# Shaping a minibinder for an SRPBCC family protein

The target is an SRPBCC family protein from a Flavobacteriales bacterium, or possibly one domain of it. Its site combines helices and loops from early in the chain with a helix near the end.

Target sequence: MKVHVLERSQVLPIPIEQAWSFFSTPRNLSLITPPELGLRIREPFDDRAAHDGQLIRYTVRPLLGIPLPWLTRIERVSAPTHFADTQLRGPYARWYHEHRFEPVEGGTRMHDRVEYALPLGPVGALMHRLVVRRRIERIFDFRRQVLEGLFPASPEHHARTMAA

Starting minibinder, 68 residues: MSAYERAVERYKRKARERGISDEDADRALRIFLKAARKFFDFDEENLERELENYLEGIIYFLLKYKRR

Predicted starting complex, target first:
Amino acid sequence: MKVHVLERSQVLPIPIEQAWSFFSTPRNLSLITPPELGLRIREPFDDRAAHDGQLIRYTVRPLLGIPLPWLTRIERVSAPTHFADTQLRGPYARWYHEHRFEPVEGGTRMHDRVEYALPLGPVGALMHRLVVRRRIERIFDFRRQVLEGLFPASPEHHARTMAA
Amino acid sequence: MSAYERAVERYKRKARERGISDEDADRALRIFLKAARKFFDFDEENLERELENYLEGIIYFLLKYKRR
């Protein structure tokens, strides 16, 4: 089974506690996912912050708008610095997504690492090369753009920090 | 009235009911549109619910993370 890796990093001009509060709240995932993908969290819905063993059920609409179920489990939670989600049931042969947060100059570095594999062997490898990798990359491009808008740098906060 | 216009109108009404200024609601909406302009066709009734769900997420964000 061929496992692919995608990694993205972004610095948000917010303290790590605010980053943790935003990213560990399952409701906020929809805000940073393109609405065209039709991601919806399904009942029963556990709205607590990310914790080990938490199950989240989604529906997503890949090509042609057909809704598909996706079940994930949250694991390896270490607030406020790390959590992961793993696919228990869904469209991938494997999906494992790590979220890391670390304080840095200017805010918090958020790091995403996705390990994924496609089903169907050689057909999956061809689909990855032609379509799937770019679609996953585009989802994270959207995510970056939204986050830059929601958490803009503040010249006053930057100047105040420099003066202290 | 288009599906987009209906969803935005309900969004602004809900934001006002929750004490969010029209200015803040509009600014957040523009962020959404700037980020999502490649992905949306809002004229389909089937997309109205996805858009509504997304816009309710913006209200939650403004109430939780924005000082008033």

Every structure here, and every gain, loss or tie, is computed rather than measured. Each variant mutates the template, meaning the best binder so far.

## Variant 1

Binder Phe39 rests on target Arg138 and Phe142, Arg49 grazes target Arg40, and Tyr54 covers target Ser30, Leu31 and Pro35, hydrogen-bonding to Leu31's backbone. What does Phe39Val/Arg49His/Tyr54Asp do?

It is predicted to destabilize the complex severely. No reliable binding arrangement emerges. Losing both aromatic side chains may be responsible, but the mutations are not separated.

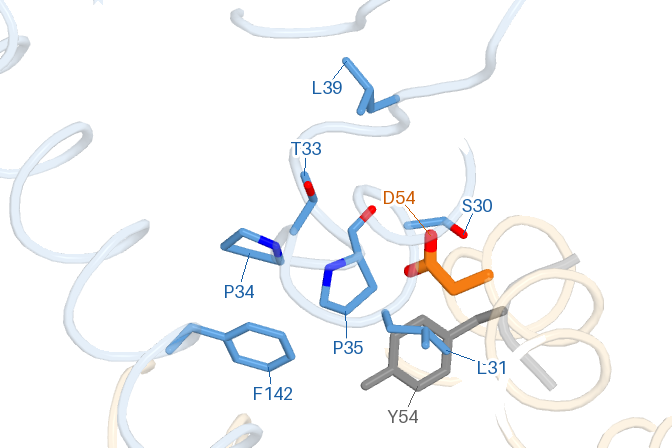
Tyr54Asp near target Ser30, Leu31 and Pro35, with the old side chain gray, the new orange and target residues blue. Each close-up shows one of several predicted models, with close polar atoms joined by dashes; the text goes by what most predictions agree on, which may be fewer bonds.

## Variant 2

What if Tyr54Val alone removes that ring from target Ser30, Leu31 and Pro35?

Predicted affinity rises, and this becomes the template. Valine only brushes Ser30 and Leu31, but binder Ile31 gains target Val146, and binder Phe40 gains target Arg138 and Ile139. A smaller residue may let the binder settle better elsewhere.

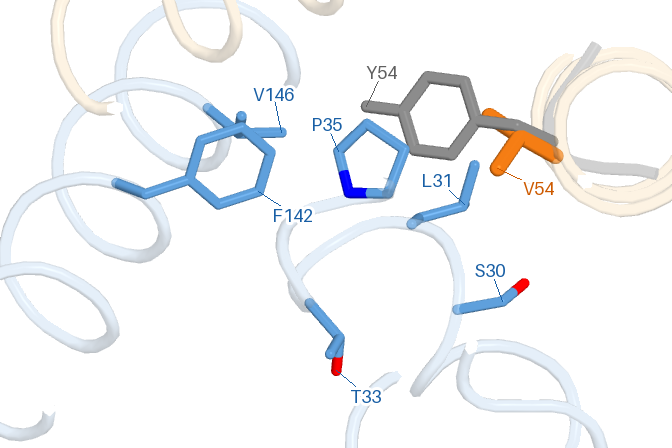
Tyr54Val near target Ser30, Leu31 and Pro35.

## Variant 3

Binder Lys38 hydrogen-bonds to target Gln145, and Phe40 lies against target Pro34, Glu36, Arg138, Ile139 and Phe142. Binder Arg49 makes a backbone hydrogen bond with target Arg40 and sits near target Arg61. How does Lys38Ile/Phe40Tyr/Arg49His fare?

Predicted affinity falls sharply. The binder cannot be placed with confidence, so contacts offer no explanation.

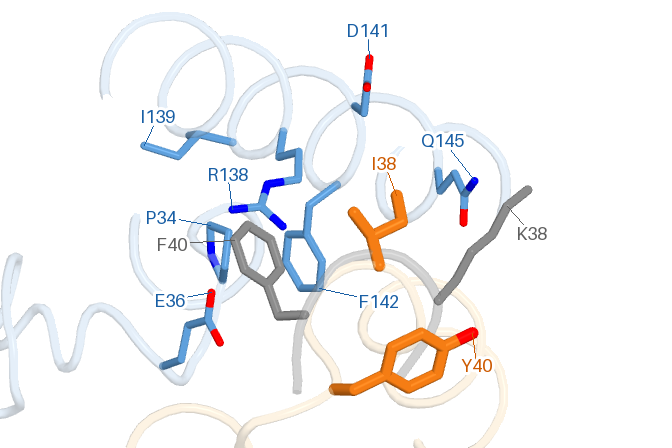
Phe40Tyr and Lys38Ile near target Pro34, Arg138, Phe142 and Gln145.

## Variant 4

Binder Phe32 touches target Pro35 and Phe142, Phe40 sits as before, and Glu50 forms salt bridges with target Arg40 and Arg61. What follows from Phe32Tyr/Phe40Tyr/Glu50Asp?

The combination is predicted to diminish binding. Tyr32 adds target Val146, but Tyr40 leaves target Arg138 and Ile139, and the shorter Asp50 loses the salt bridges. Either loss could contribute.

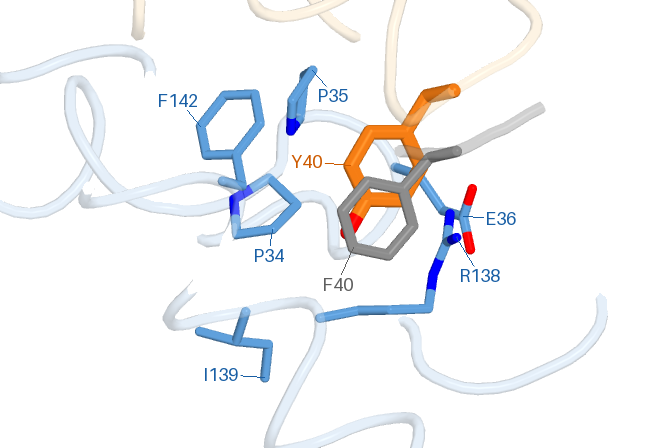
Phe40Tyr near target Pro34, Pro35, Glu36 and Phe142.

## Variant 5

Binder Ala36, in helix 2, touches target Pro35, while Phe40, in the next loop, spans target Pro34 and Phe142. What does Ala36Thr/Phe40Tyr bring?

It is predicted to destabilize the complex greatly. With no dependable structure, neither mutation can be blamed from this pair alone.

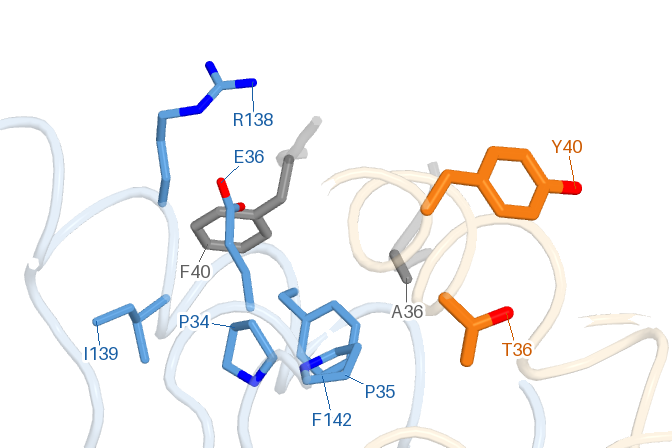
Ala36Thr/Phe40Tyr overlaid on the template's pose, near target Pro34, Pro35 and Phe142.

## Variant 6

And Ala36Thr by itself, replacing only the alanine against target Pro35?

Predicted affinity again falls steeply, so this mutation suffices for a large loss. Threonine still touches Pro35, but binder Phe42 no longer does. The spot probably has little room for more than a methyl group.

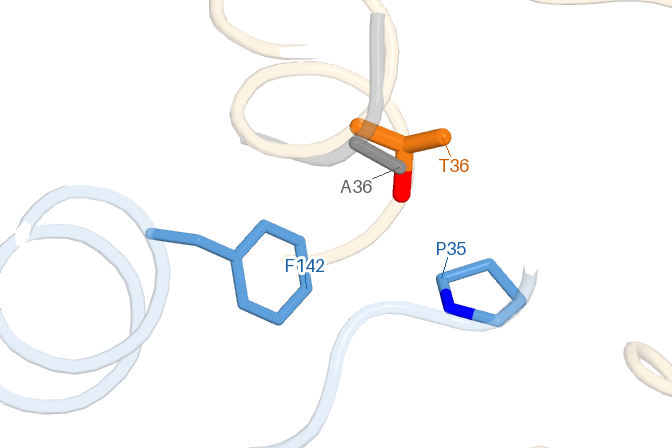
Ala36Thr near target Pro35 and Phe142.

## Variant 7

Binder Ala28 and Asn46 have no lasting target contact, Phe32 meets target Pro35 and Phe142, and Lys38 bonds to target Gln145. What comes of Ala28Val/Phe32Leu/Lys38Arg/Asn46Met?

The set is predicted to boost binding and is carried forward. Leu32 now meets target Leu31 and Val146, Met46 reaches target Glu36, Val28 grazes target Leu150, and Arg38 keeps the hydrogen bond. Better nonpolar fit is plausible, though no single mutation can claim it.

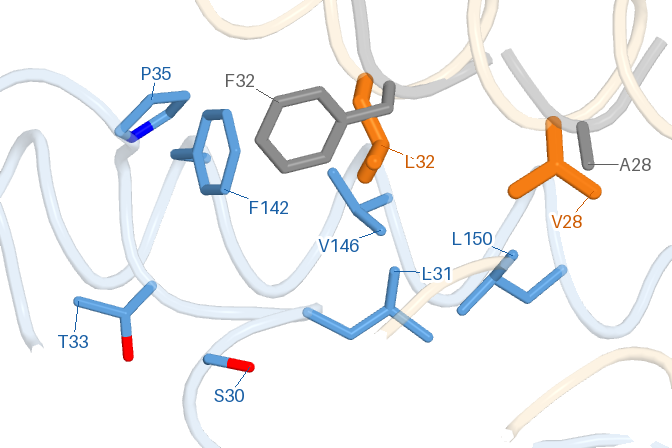
Phe32Leu and Ala28Val near target Leu31, Val146 and Leu150.

## Variant 8

Binder Phe40 still spans target Pro34 and Phe142. In helix 3, Val54 now touches target Pro35, and Gly57 skims target Leu31. How does Phe40Tyr/Val54Lys/Gly57Val compare?

It is predicted to stabilize the complex and becomes the template. Lys54 hydrogen-bonds to the backbone of target Ser30 and Thr33, Val57 fits against target Arg27 and Leu31, and Tyr40 loses target Ile139. Lysine's amine suits backbone carbonyls, and valine may fill space that glycine leaves empty.

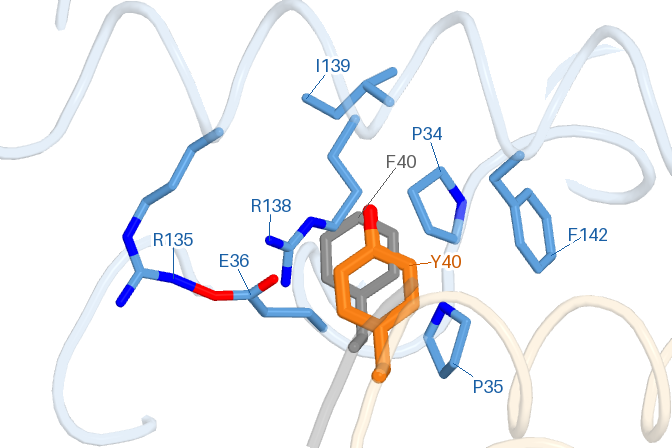
Phe40Tyr near target Pro34, Glu36, Arg138 and Phe142.

## Variant 9

Binder Tyr60, in helix 3, leans on target Arg27. What is the effect of Tyr60Leu?

Predicted affinity is about unchanged, and the template stays. Leucine makes no persistent contact, while binder Lys64 gains a hydrogen bond to target Ser21 and binder Tyr65 loses one to target Asn28. These shifts may cancel.

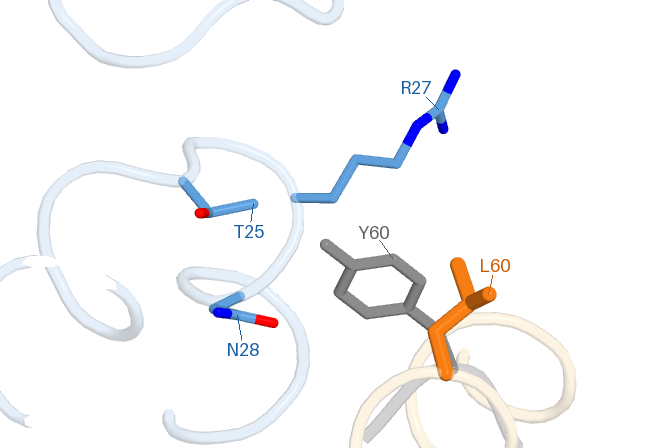
Tyr60Leu near target Thr25, Arg27 and Asn28.

## Variant 10

Binder Glu50 now only touches target Pro35, and Leu55, also in helix 3, has no regular target partner. What happens with Glu50Asp/Leu55Ala?

Predicted affinity rises, and both mutations are kept. Asp50 retains Pro35 and Ala55 stays out of contact, while binder Met46 gains target Pro35 and Glu36. Other contacts disappear, including binder Lys54's bond to target Ser30, so the benefit seems indirect and its cause is unclear.

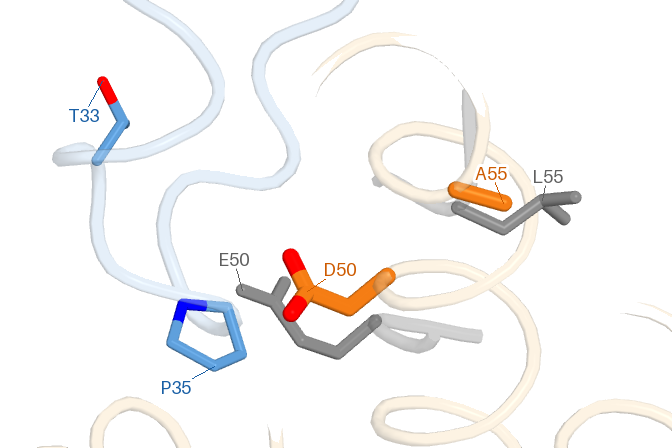
Glu50Asp/Leu55Ala with target Thr33 and Pro35.

## Variant 11

Binder Ala35 sits against target Phe142 and Gln145, Ala36 against target Pro35, and Lys66 hydrogen-bonds to target Leu150's backbone. Where does Ala35Ile/Ala36Arg/Lys66Leu lead?

It is predicted to diminish binding. Ile35 adds target Val146, but binder Ile31 loses it, binder Tyr40 leaves target Phe142, and Leu66 forfeits the hydrogen bond. Larger residues may crowd helix 2, as Ala36Thr suggests.

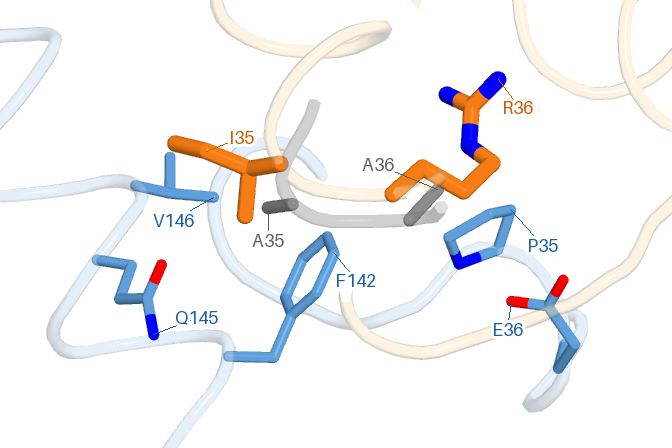
Ala35Ile and Ala36Arg near target Pro35, Phe142 and Gln145.

## Variant 12

Binder Phe39 covers target Arg138, Asp141, Phe142 and Gln145. Binder Arg49 lies near the similarly charged target Arg61, and Asp50 touches target Pro35. What does Phe39Ile/Arg49Gln/Asp50Glu change?

Predicted affinity falls. The like-charge pairing disappears, but Ile39 and binder Arg38 both lose Gln145, and binder Met46 leaves target Pro35 and Glu36. These losses probably outweigh any relief from repulsion.

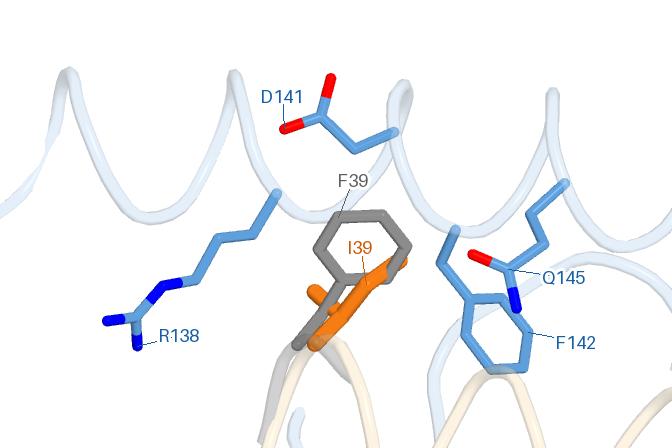
Phe39Ile near target Arg138, Asp141, Phe142 and Gln145.

## Variant 13

Binder Phe39 and Asp50 sit as above. Binder Lys54 touches target Ser30 and Leu31 and bonds to target Thr33's backbone, while binder Phe61 nestles among target Phe22, Leu31, Leu150 and Phe151. How does Phe39Leu/Asp50Asn/Lys54Glu/Phe61Tyr perform?

It is predicted to diminish binding drastically. Leu39 loses target Arg138 and Gln145, Glu54 loses the backbone bond, and Tyr61 loses Phe151. A carboxylate cannot donate a hydrogen bond, and a hydroxyl may suit the oily pocket poorly, but their shares are unknown.

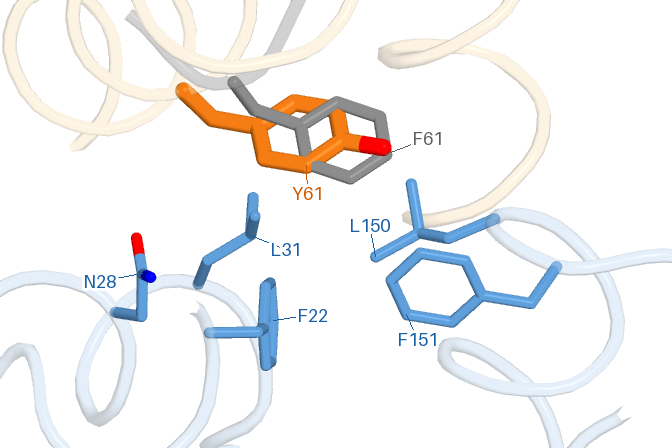
Phe61Tyr near target Phe22, Leu31, Leu150 and Phe151.

## Variant 14

Binder Glu48, in helix 3, makes no sustained target contact. What does Glu48Ala do?

Predicted affinity holds roughly level, so the template remains. Alanine also finds no partner, suggesting that this position matters little to the interface.

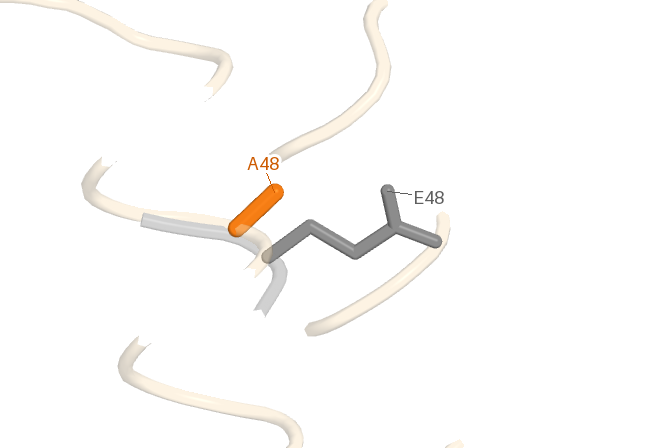
Glu48Ala, with no target residue close enough to draw.

## Variant 15

Binder Met46 rests on target Pro35 and Glu36, and Lys54 reaches target Thr33's backbone. What results from Met46His/Lys54Asn?

The pair is predicted to destabilize the complex. His46 loses contact, while Asn54 hydrogen-bonds to target Ser30 but leaves target Leu31 and Thr33. The longer, flexible side chains may reach this stretch more easily.

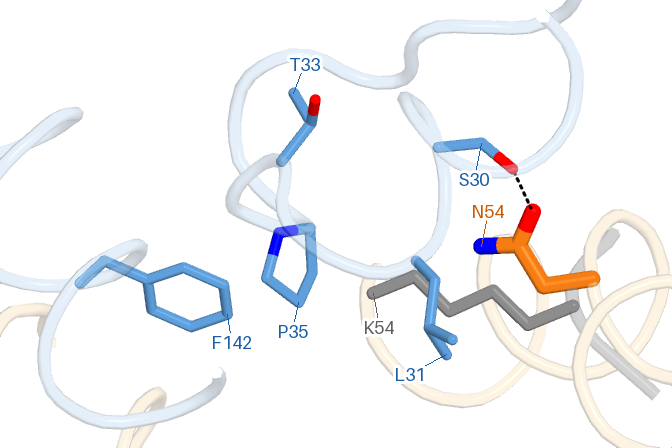
Lys54Asn near target Ser30, Leu31 and Thr33.

## Variant 16

Binder Tyr40 contacts target Pro34, Glu36, Arg138 and Phe142. What happens when Tyr40Phe restores the original residue?

The change is predicted to be about neutral, and tyrosine stays. Phenylalanine keeps those contacts and adds target Ile139. The hydroxyl appears dispensable here, hinting that earlier results with Phe40Tyr owe more to the accompanying mutations.

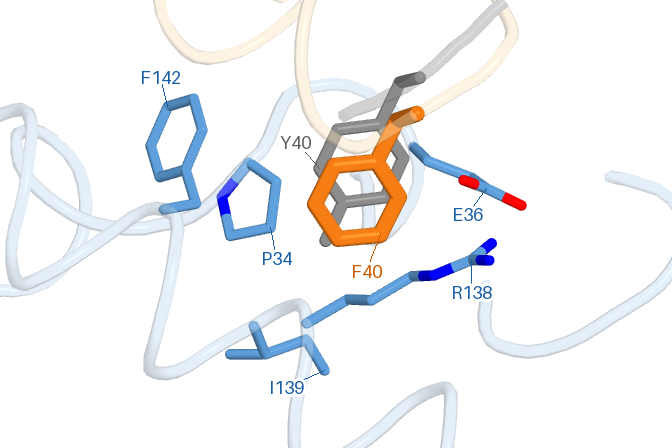
Tyr40Phe near target Pro34, Glu36, Arg138, Ile139 and Phe142.

## The resulting design

Variant 10 is the overall best, with a confidently modelled interface and predicted binding far better than the start's. It accumulates the mutations of variants 2, 7, 8 and 10.

Final sequence: MSAYERAVERYKRKARERGISDEDADRVLRILLKAARRFYDFDEEMLERDLENKAEVIIYFLLKYKRR

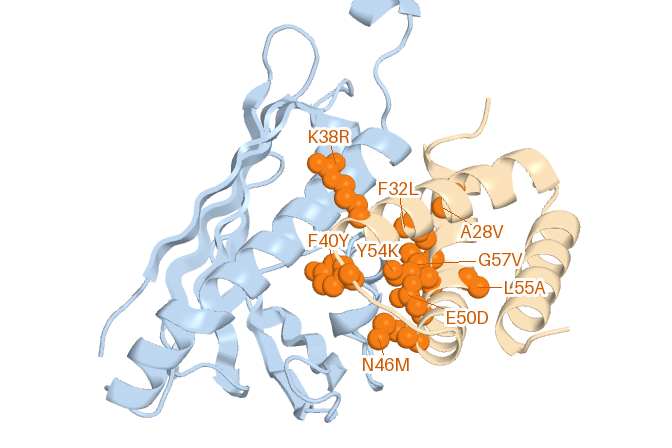
The final complex, with the target pale blue, the binder pale orange and side chains that differ from the start as orange spheres.

## What this target wants

Along binder helix 2, the predictions favor nonpolar Ile31 and Leu32 against target Val146, small alanines at 35 and 36, and a hydrogen-bond donor at 38 for target Gln145. They favor aromatic rings at binder positions 39 and 40 around target Arg138 and Phe142, with either phenylalanine or tyrosine at 40.

Along helix 3, they favor Met46 on target Pro35 and Glu36, Lys54 reaching target Thr33's backbone, Val57 on target Leu31, and Phe61 in the hydrophobic pocket. Binder Tyr65, never varied, hydrogen-bonds to target Ser21 and Phe22. Most of these preferences rest on grouped mutations, while single mutations show tolerance at binder positions 48 and 60.

The clearest predicted liability is threonine in place of binder Ala36, and tyrosine at 54 fares worse than valine. More tentatively, the predictions discourage acidic residues at 54, removing the ring at 39, and adding bulk at 35 and 36.